Researcher: The target is bacterial D-glycero-beta-D-manno-heptose 1-phosphate adenylyltransferase.

Target sequence: MALHTDKHVDFKDAATRSASLKEKGNSIVFTNGCFDVLHAGHIYYLLKAKQHGELLWMGLNSDRSVQSLKGPTRPIHSQDARAYVLSALECIDLITIFDENTPLALIEQIKPDIHVKGGDYDKKSLPEYPIVTSYGGEVIIESFLPGFSTSSILKKGEL

Starting binder: SLPAEMRRKIRIALRRRRVRGGEESDEDVFERAYEHFKAERKGRVNEKDYEEFRRLFRELLRQ

The two are predicted to dock like this:
Amino acid sequence: MALHTDKHVDFKDAATRSASLKEKGNSIVFTNGCFDVLHAGHIYYLLKAKQHGELLWMGLNSDRSVQSLKGPTRPIHSQDARAYVLSALECIDLITIFDENTPLALIEQIKPDIHVKGGDYDKKSLPEYPIVTSYGGEVIIESFLPGFSTSSILKKGEL
Amino acid sequence: SLPAEMRRKIRIALRRRRVRGGEESDEDVFERAYEHFKAERKGRVNEKDYEEFRRLFRELLRQ
């Protein structure tokens, strides 16, 4: 079954779409992830990311990308299902699915004004940092909400 | 357009100050915004760009 959302932008169209949005005066915030089994920690993070600009553009790992990163039992939900669920969130404006294990190629296409990374990172050590700063963008680290994880949810769902 | 690029960079810088609690001085916000604009232009800016950026910054600061 094909699930569609008007928020979806094909990878090949990302550069043109970004340029058009920026010309209209929109700032673009980009973040990436698998977002497999959504939980409150994901929503908290995305709301924080959205605060940094007018448009939040989600880079979503494809099924292939997730399998490469997390193994054959993941993702739980297909990329189309994950994109469909995420598209219902008011804070997400655009979604692009990518096959690579990192968002670097997609970032180079979008050239977001702000790249938000979740976790406890030194932003200057991230592979994204030199790329984003080279075109005048900014990297921001946002903390996760403690106590929420996909792994914790999956364990609780065992009956 | 160049004015659209300038306004975008200024708005981002002002928004980030607001999100961070508003403690950064106007001049520090300007300098940070202009450095990001210069980087986007790969350093290809001139005195007229600087003056226009300053004019737009003052305009947007009042909003």

The structures are computed models, and every binding outcome is a model's score-based estimate, not a laboratory measurement. The first variant is R8K, in the binder's helix 1. How does it fare?

Modeller: Predicted binding is far weaker, so the starting design remains the current lead. Its Arg8 forms a salt bridge with the target's Asp113 and packs against the target's Lys22, Asn26 and Ser27. With Lys8, the model no longer places the binder with confidence. Lysine keeps the positive charge, so charge alone is probably not enough; arginine's larger, flatter head group may matter too.

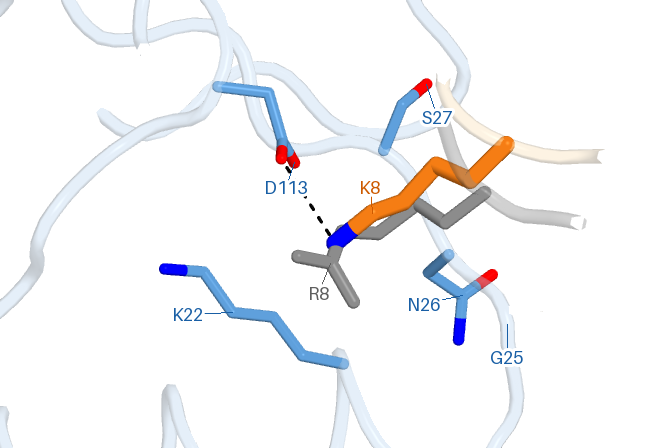
R8K, with the old side chain in gray, the new one in orange and the target's Lys22, Gly25, Asn26, Ser27 and Asp113 in blue. In every panel, a dashed line is a polar contact in that particular model; the text goes by what most predictions agree on, which may be fewer bonds.

Researcher: What about an aromatic ring at the same place, R8F?

Modeller: That substitution also makes predicted binding far weaker, and the lead stands. Again there is no trustworthy placement, so no new contacts can be read. Phenylalanine has bulk but no charge, and presumably cannot replace the salt bridge to the target's Asp113.

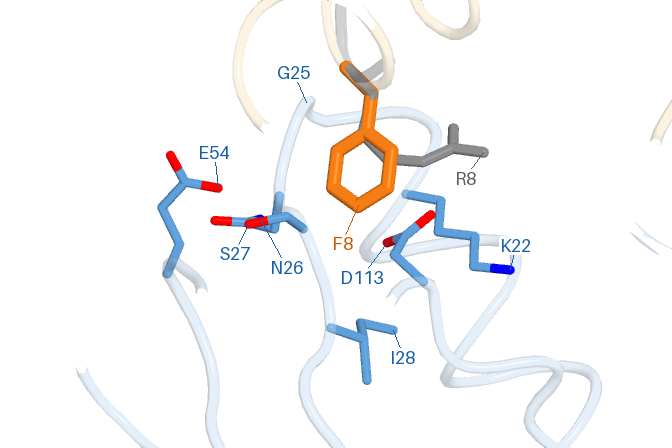
R8F laid onto the earlier design's pose, near the target's Lys22, Gly25, Asn26, Ser27, Ile28, Glu54 and Asp113.

Researcher: Next is a double variant, R11K with R16K, both in helix 1.

Modeller: Predicted binding is weaker, and neither substitution is kept. Arg11 has only a marginal contact with the target's Gly25, whereas Lys11 gains a salt bridge with Glu54 and a hydrogen bond to Gly25's backbone. Lys16 keeps Arg16's salt bridge to the target's Glu138 but loses its packing on Glu138 and Ile140. Binder residues Lys9, Arg15 and His36 also lose contacts. Those losses may outweigh the gains at 11, though the pair cannot be separated.

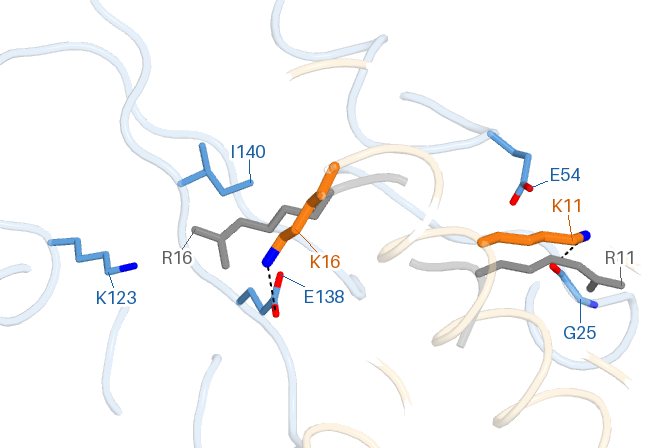
R11K and R16K, with the target's Gly25, Glu54, Lys123, Glu138 and Ile140.

Researcher: A4V, near the start of helix 1?

Modeller: Here predicted binding is stronger, and A4V is carried forward into the new lead. Ala4 only grazes the target's Glu23; Val4 packs against it, and the binder's Arg8 now also packs on Gly25. The likely reason is simply size: valine fills a little more space at the edge of the interface.

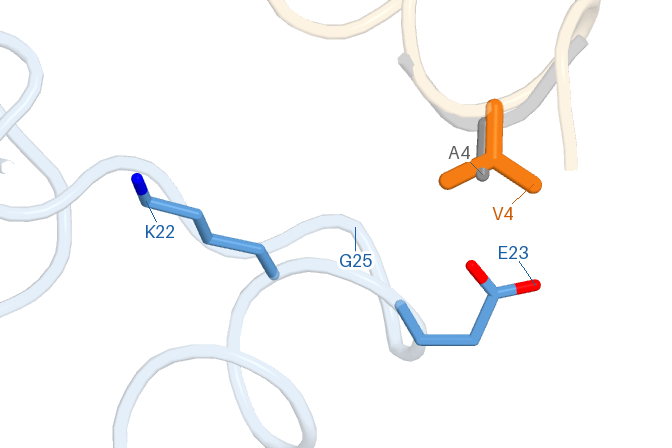
A4V, with the target's Lys22, Glu23 and Gly25.

Researcher: Now R8I together with R32K, the latter in helix 2.

Modeller: Predicted binding is far weaker, and the A4V design stays in front. Arg32 has no steady target contact in this lead, while Arg8 still holds Asp113, so the loss of charge at position 8 is the likelier cause. The model gives no reliable arrangement for the variant, and the pairing leaves some doubt.

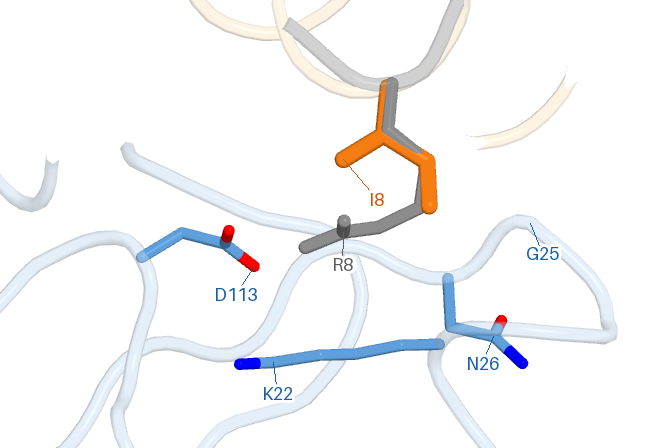
R8I laid onto the earlier design's pose, with the target's Lys22, Gly25, Asn26 and Asp113.

Researcher: And R8Y with I12M, both in helix 1?

Modeller: Predicted binding is far weaker once more, and nothing changes in the lead. Ile12 packs on the target's Ser27, Asp113 and Ile114, and methionine is also nonpolar, so it seems the milder substitution. Tyrosine offers a ring and a hydroxyl, but not arginine's positive charge. With no dependable model of the variant, that remains an inference.

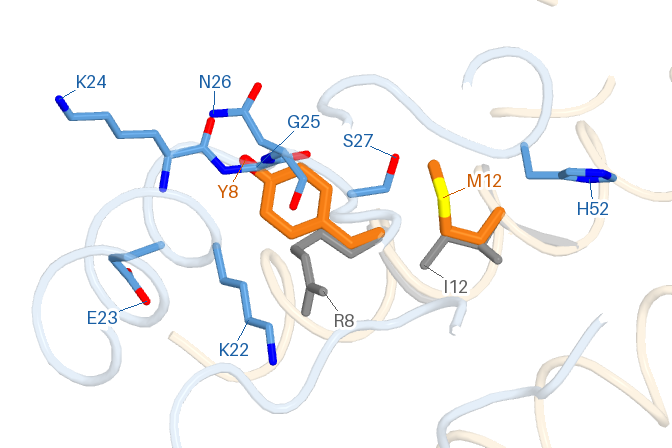
R8Y and I12M laid onto the earlier design's pose, with the target's Lys22, Glu23, Lys24, Gly25, Asn26, Ser27 and His52.

Researcher: The next variant joins K9H in helix 1 with H36N in helix 2.

Modeller: Predicted binding is stronger, and both substitutions join A4V in the current lead. Lys9 gives up a salt bridge with the target's Asp113 and a hydrogen bond to Gly136's backbone; His9 merely brushes Gly136. His36 trades its own hydrogen bond to that backbone for Asn36's packing on Gly136 and hydrogen bond to Glu138. The binder's Arg32 also gains a salt bridge with Glu138. Arg8 still answers Asp113's charge, which may make Lys9 dispensable, but the two effects are not isolated.

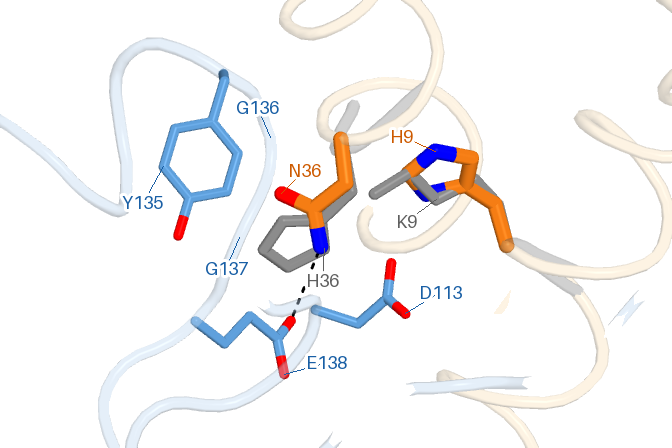
K9H and H36N, with the target's Asp113, Tyr135, Gly136, Gly137 and Glu138.

Researcher: R8L with R20M, again in helix 1?

Modeller: Predicted binding is far weaker, so the lead is unchanged. Arg20 has no steady contact to lose here, whereas Arg8 has its salt bridge and its packing on Lys22 and Asn26. Leucine is nonpolar and cannot pair with the target's Asp113, a probable reason the modelled interface is no longer convincing.

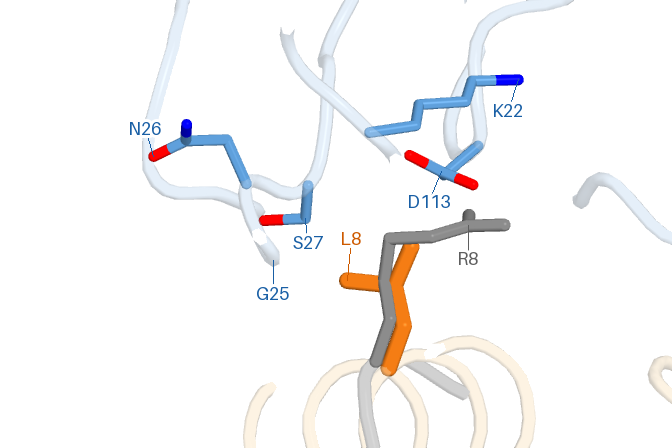
R8L, with the target's Lys22, Gly25, Asn26, Ser27 and Asp113.

Researcher: Perhaps a polar residue does better: R8Q, paired with R32K?

Modeller: It does not; predicted binding is far weaker, and both substitutions are dropped. Glutamine can hydrogen-bond but carries no charge, so polarity alone seems a poor substitute for arginine. Arg32 now has a salt bridge with the target's Glu138, which lysine could in principle keep, but the variant has no confident model to show it.

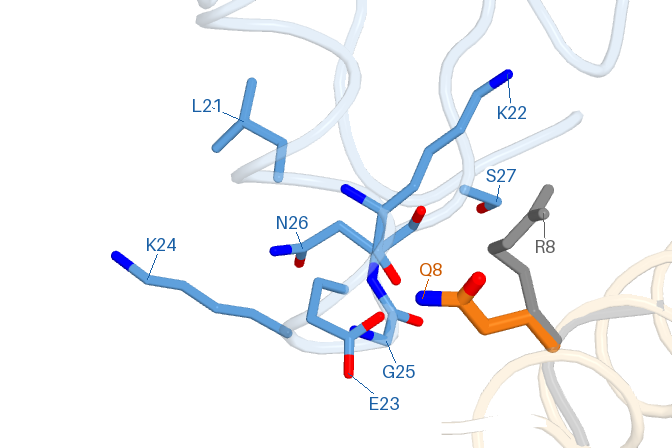
R8Q laid onto the earlier design's pose, with the target's Leu21, Lys22, Glu23, Lys24, Gly25, Asn26 and Ser27.

Researcher: Then R16L in helix 1 with E40Y in helix 2.

Modeller: Predicted binding is stronger, and both are carried forward. Arg16 has a salt bridge with the target's Glu138 but also sits near the like-charged Lys123. Leu16 gives up that charge and packs on His52 and Ile140. Glu40 loses a salt bridge with Lys22, and Tyr40 only skims Tyr135 and Gly136. A nonpolar side chain plausibly suits Ile140, while the binder's Arg32 still pairs with Glu138. The share due to each substitution is unknown.

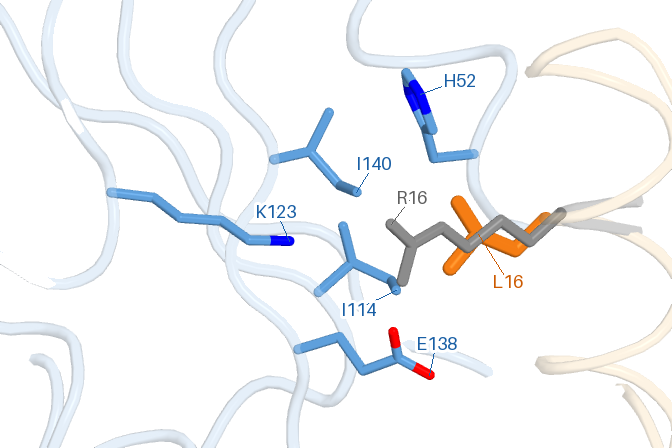
R16L, with the target's His52, Ile114, Lys123, Glu138 and Ile140.

Researcher: R8F returns, this time with R15N in helix 1.

Modeller: Predicted binding is far weaker, and the lead holds. The binder settles in a different pose: Phe8 packs on the target's Lys22, Lys111 and Tyr135, while Asn15 reaches Asn26, Ser27 and Asp113. The lead's Arg15 instead packs on His52 and Gly53 and hydrogen-bonds to the backbone of Gln51 and Gly53. Losing two arginines may cost the original arrangement, but the double variant cannot say which matters more.

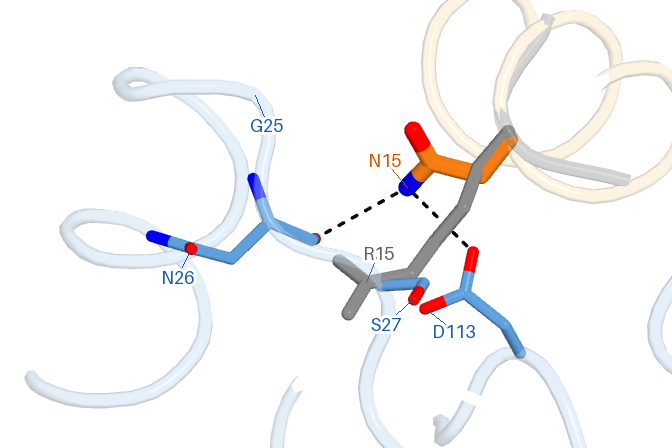
R15N, with the old binder laid onto the new pose and the target's Gly25, Asn26, Ser27 and Asp113.

Researcher: R32F alone, in helix 2?

Modeller: Predicted binding is weaker, so Arg32 stays. Both side chains pack on the target's Glu138, but only arginine forms a salt bridge with it. The binder's Asn36 also loses its hydrogen bond to Glu138. An uncharged ring is probably a poor match for that acidic residue.

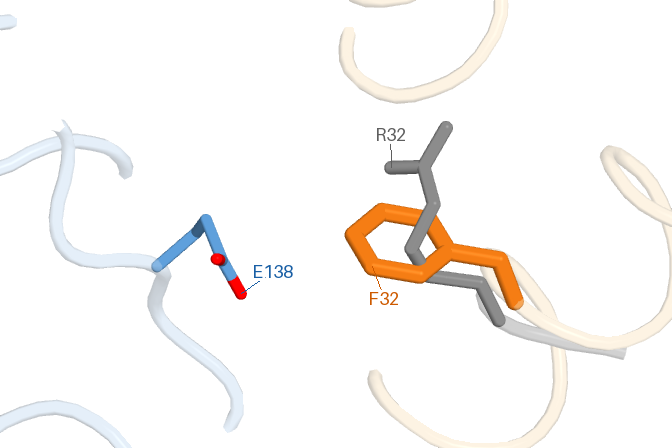
R32F, with the target's Glu138.

Researcher: V4A undoes an earlier substitution; here it comes with I12T.

Modeller: Predicted binding is weaker, and the lead keeps Val4 and Ile12. Val4's contacts with the target's Lys22, Glu23 and Gly25 are slight in this lead, and Ala4 has none that last. Thr12 still packs on Ile114 but loses Ser27 and Asp113. Threonine is smaller and more polar than isoleucine, which may explain part of the loss; the rest could come from position 4.

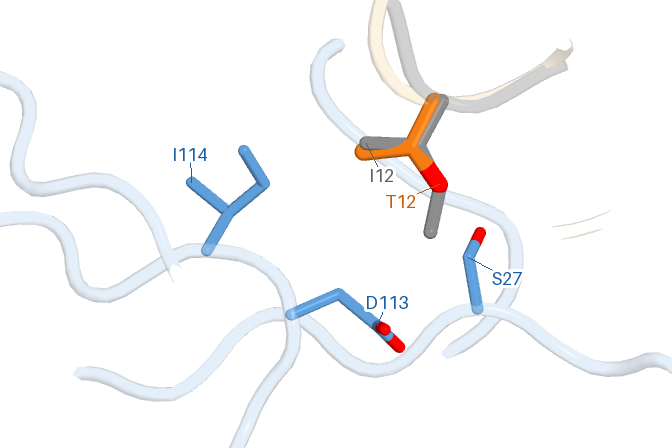
I12T, with the target's Ser27, Asp113 and Ile114.

Researcher: R32K with A39L, both in helix 2?

Modeller: Predicted binding is essentially unchanged, and the lead is kept as it was. Lys32 retains the salt bridge with the target's Glu138 but not Arg32's packing. Leu39 packs on Tyr135 and Gly136, where Ala39 has only glancing contact. The added bulk may offset the lost packing, though the pair does not prove it.

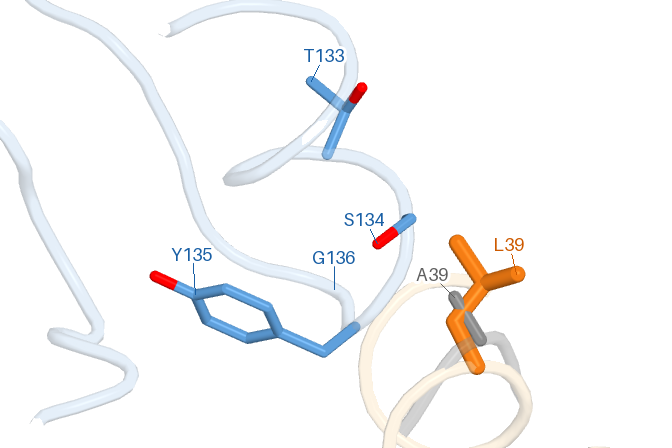
A39L, with the target's Thr133, Ser134, Tyr135 and Gly136.

Researcher: L16N tests position 16 by itself.

Modeller: Predicted binding is weaker, and Leu16 remains. Leucine packs on the target's His52 and Ile140; asparagine makes only light contact with them and with Glu138. Being polar, it is likely a worse partner for Ile140.

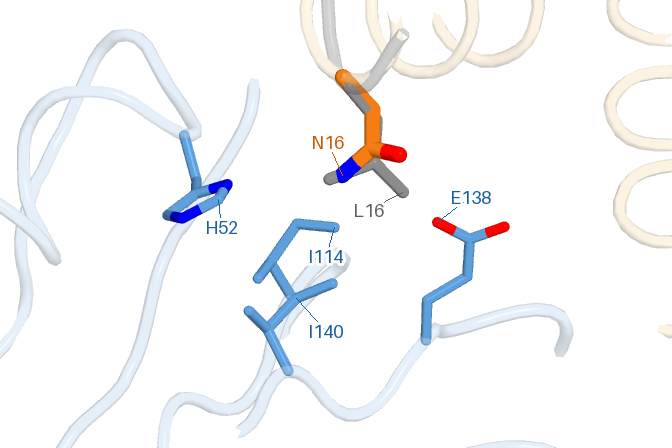
L16N, with the target's His52, Ile114, Glu138 and Ile140.

Researcher: R8A with R32Q?

Modeller: Predicted binding is far weaker, and the lead is untouched. Alanine removes nearly all of Arg8's side chain, and glutamine removes Arg32's charge, so salt bridges to the target's Asp113 and Glu138 are both at stake. The model offers no firm placement, and the two contributions stay mixed.

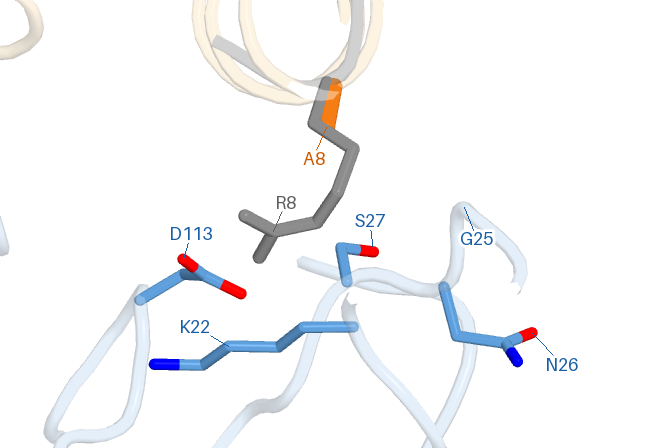
R8A laid onto the earlier design's pose, with the target's Lys22, Gly25, Asn26, Ser27 and Asp113.

Researcher: Last, N36H with Y40E, which restores the starting residues at both helix 2 positions.

Modeller: Predicted binding is weaker, and neither reversal is adopted. His36 actually gains hydrogen bonds to the backbone of the target's Gly136 and Gly137, and Glu40 touches the target as lightly as Tyr40. Elsewhere, Arg8 and Arg15 each lose a backbone hydrogen bond, and Arg32 its packing on Glu138. The local contacts alone do not explain the result.

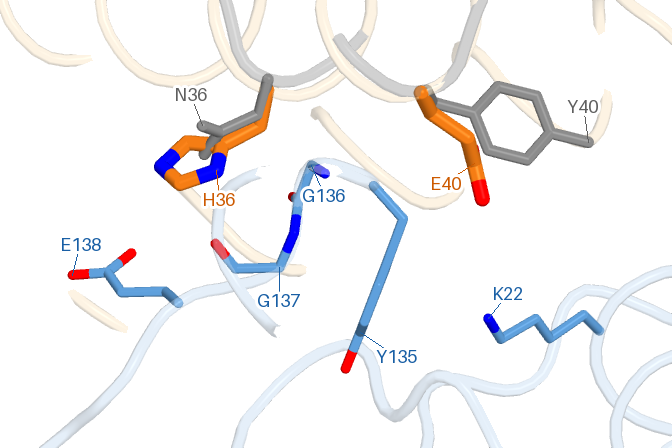
N36H and Y40E, with the target's Lys22, Tyr135, Gly136, Gly137 and Glu138.

Researcher: Which design finishes best, and what does this target want from a binder?

Modeller: The best is the lead carrying A4V, K9H, H36N, R16L and E40Y, with predicted binding far stronger than the starting design's.

Final binder: SLPVEMRRHIRIALRLRRVRGGEESDEDVFERAYENFKAYRKGRVNEKDYEEFRRLFRELLRQ

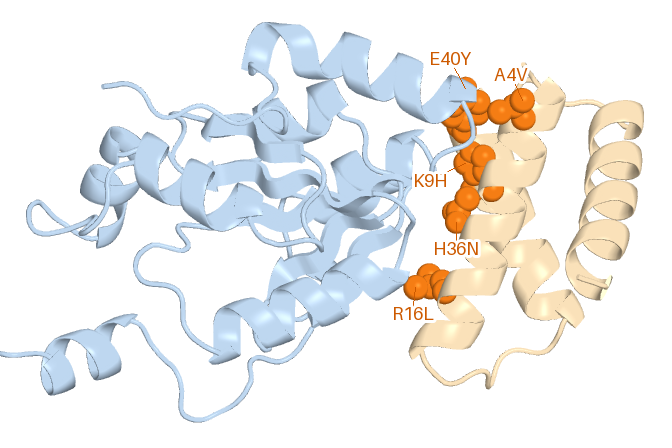
The whole final complex, with the target in pale blue, the binder in pale orange and the side chains that differ from the start as orange spheres.

The predictions favor arginine at position 8 above all, facing the target's Asp113 and Lys22. Every replacement tried there, whether charged, polar, aromatic, aliphatic or small, is far weaker, although only lysine and phenylalanine are tested alone. Position 16 favors a nonpolar side chain against Ile140 and His52: leucine beats asparagine directly. Position 32 favors a positive charge beside Glu138; phenylalanine is weaker, while lysine holds level only alongside A39L. Valine at 4 improves on alanine at the edge near Glu23. Isoleucine at 12 and asparagine at 36 look preferable to threonine and histidine, but those comparisons come from double variants. What to avoid, then, is removing Arg8, placing a polar residue at 16, or giving up the charge at 32.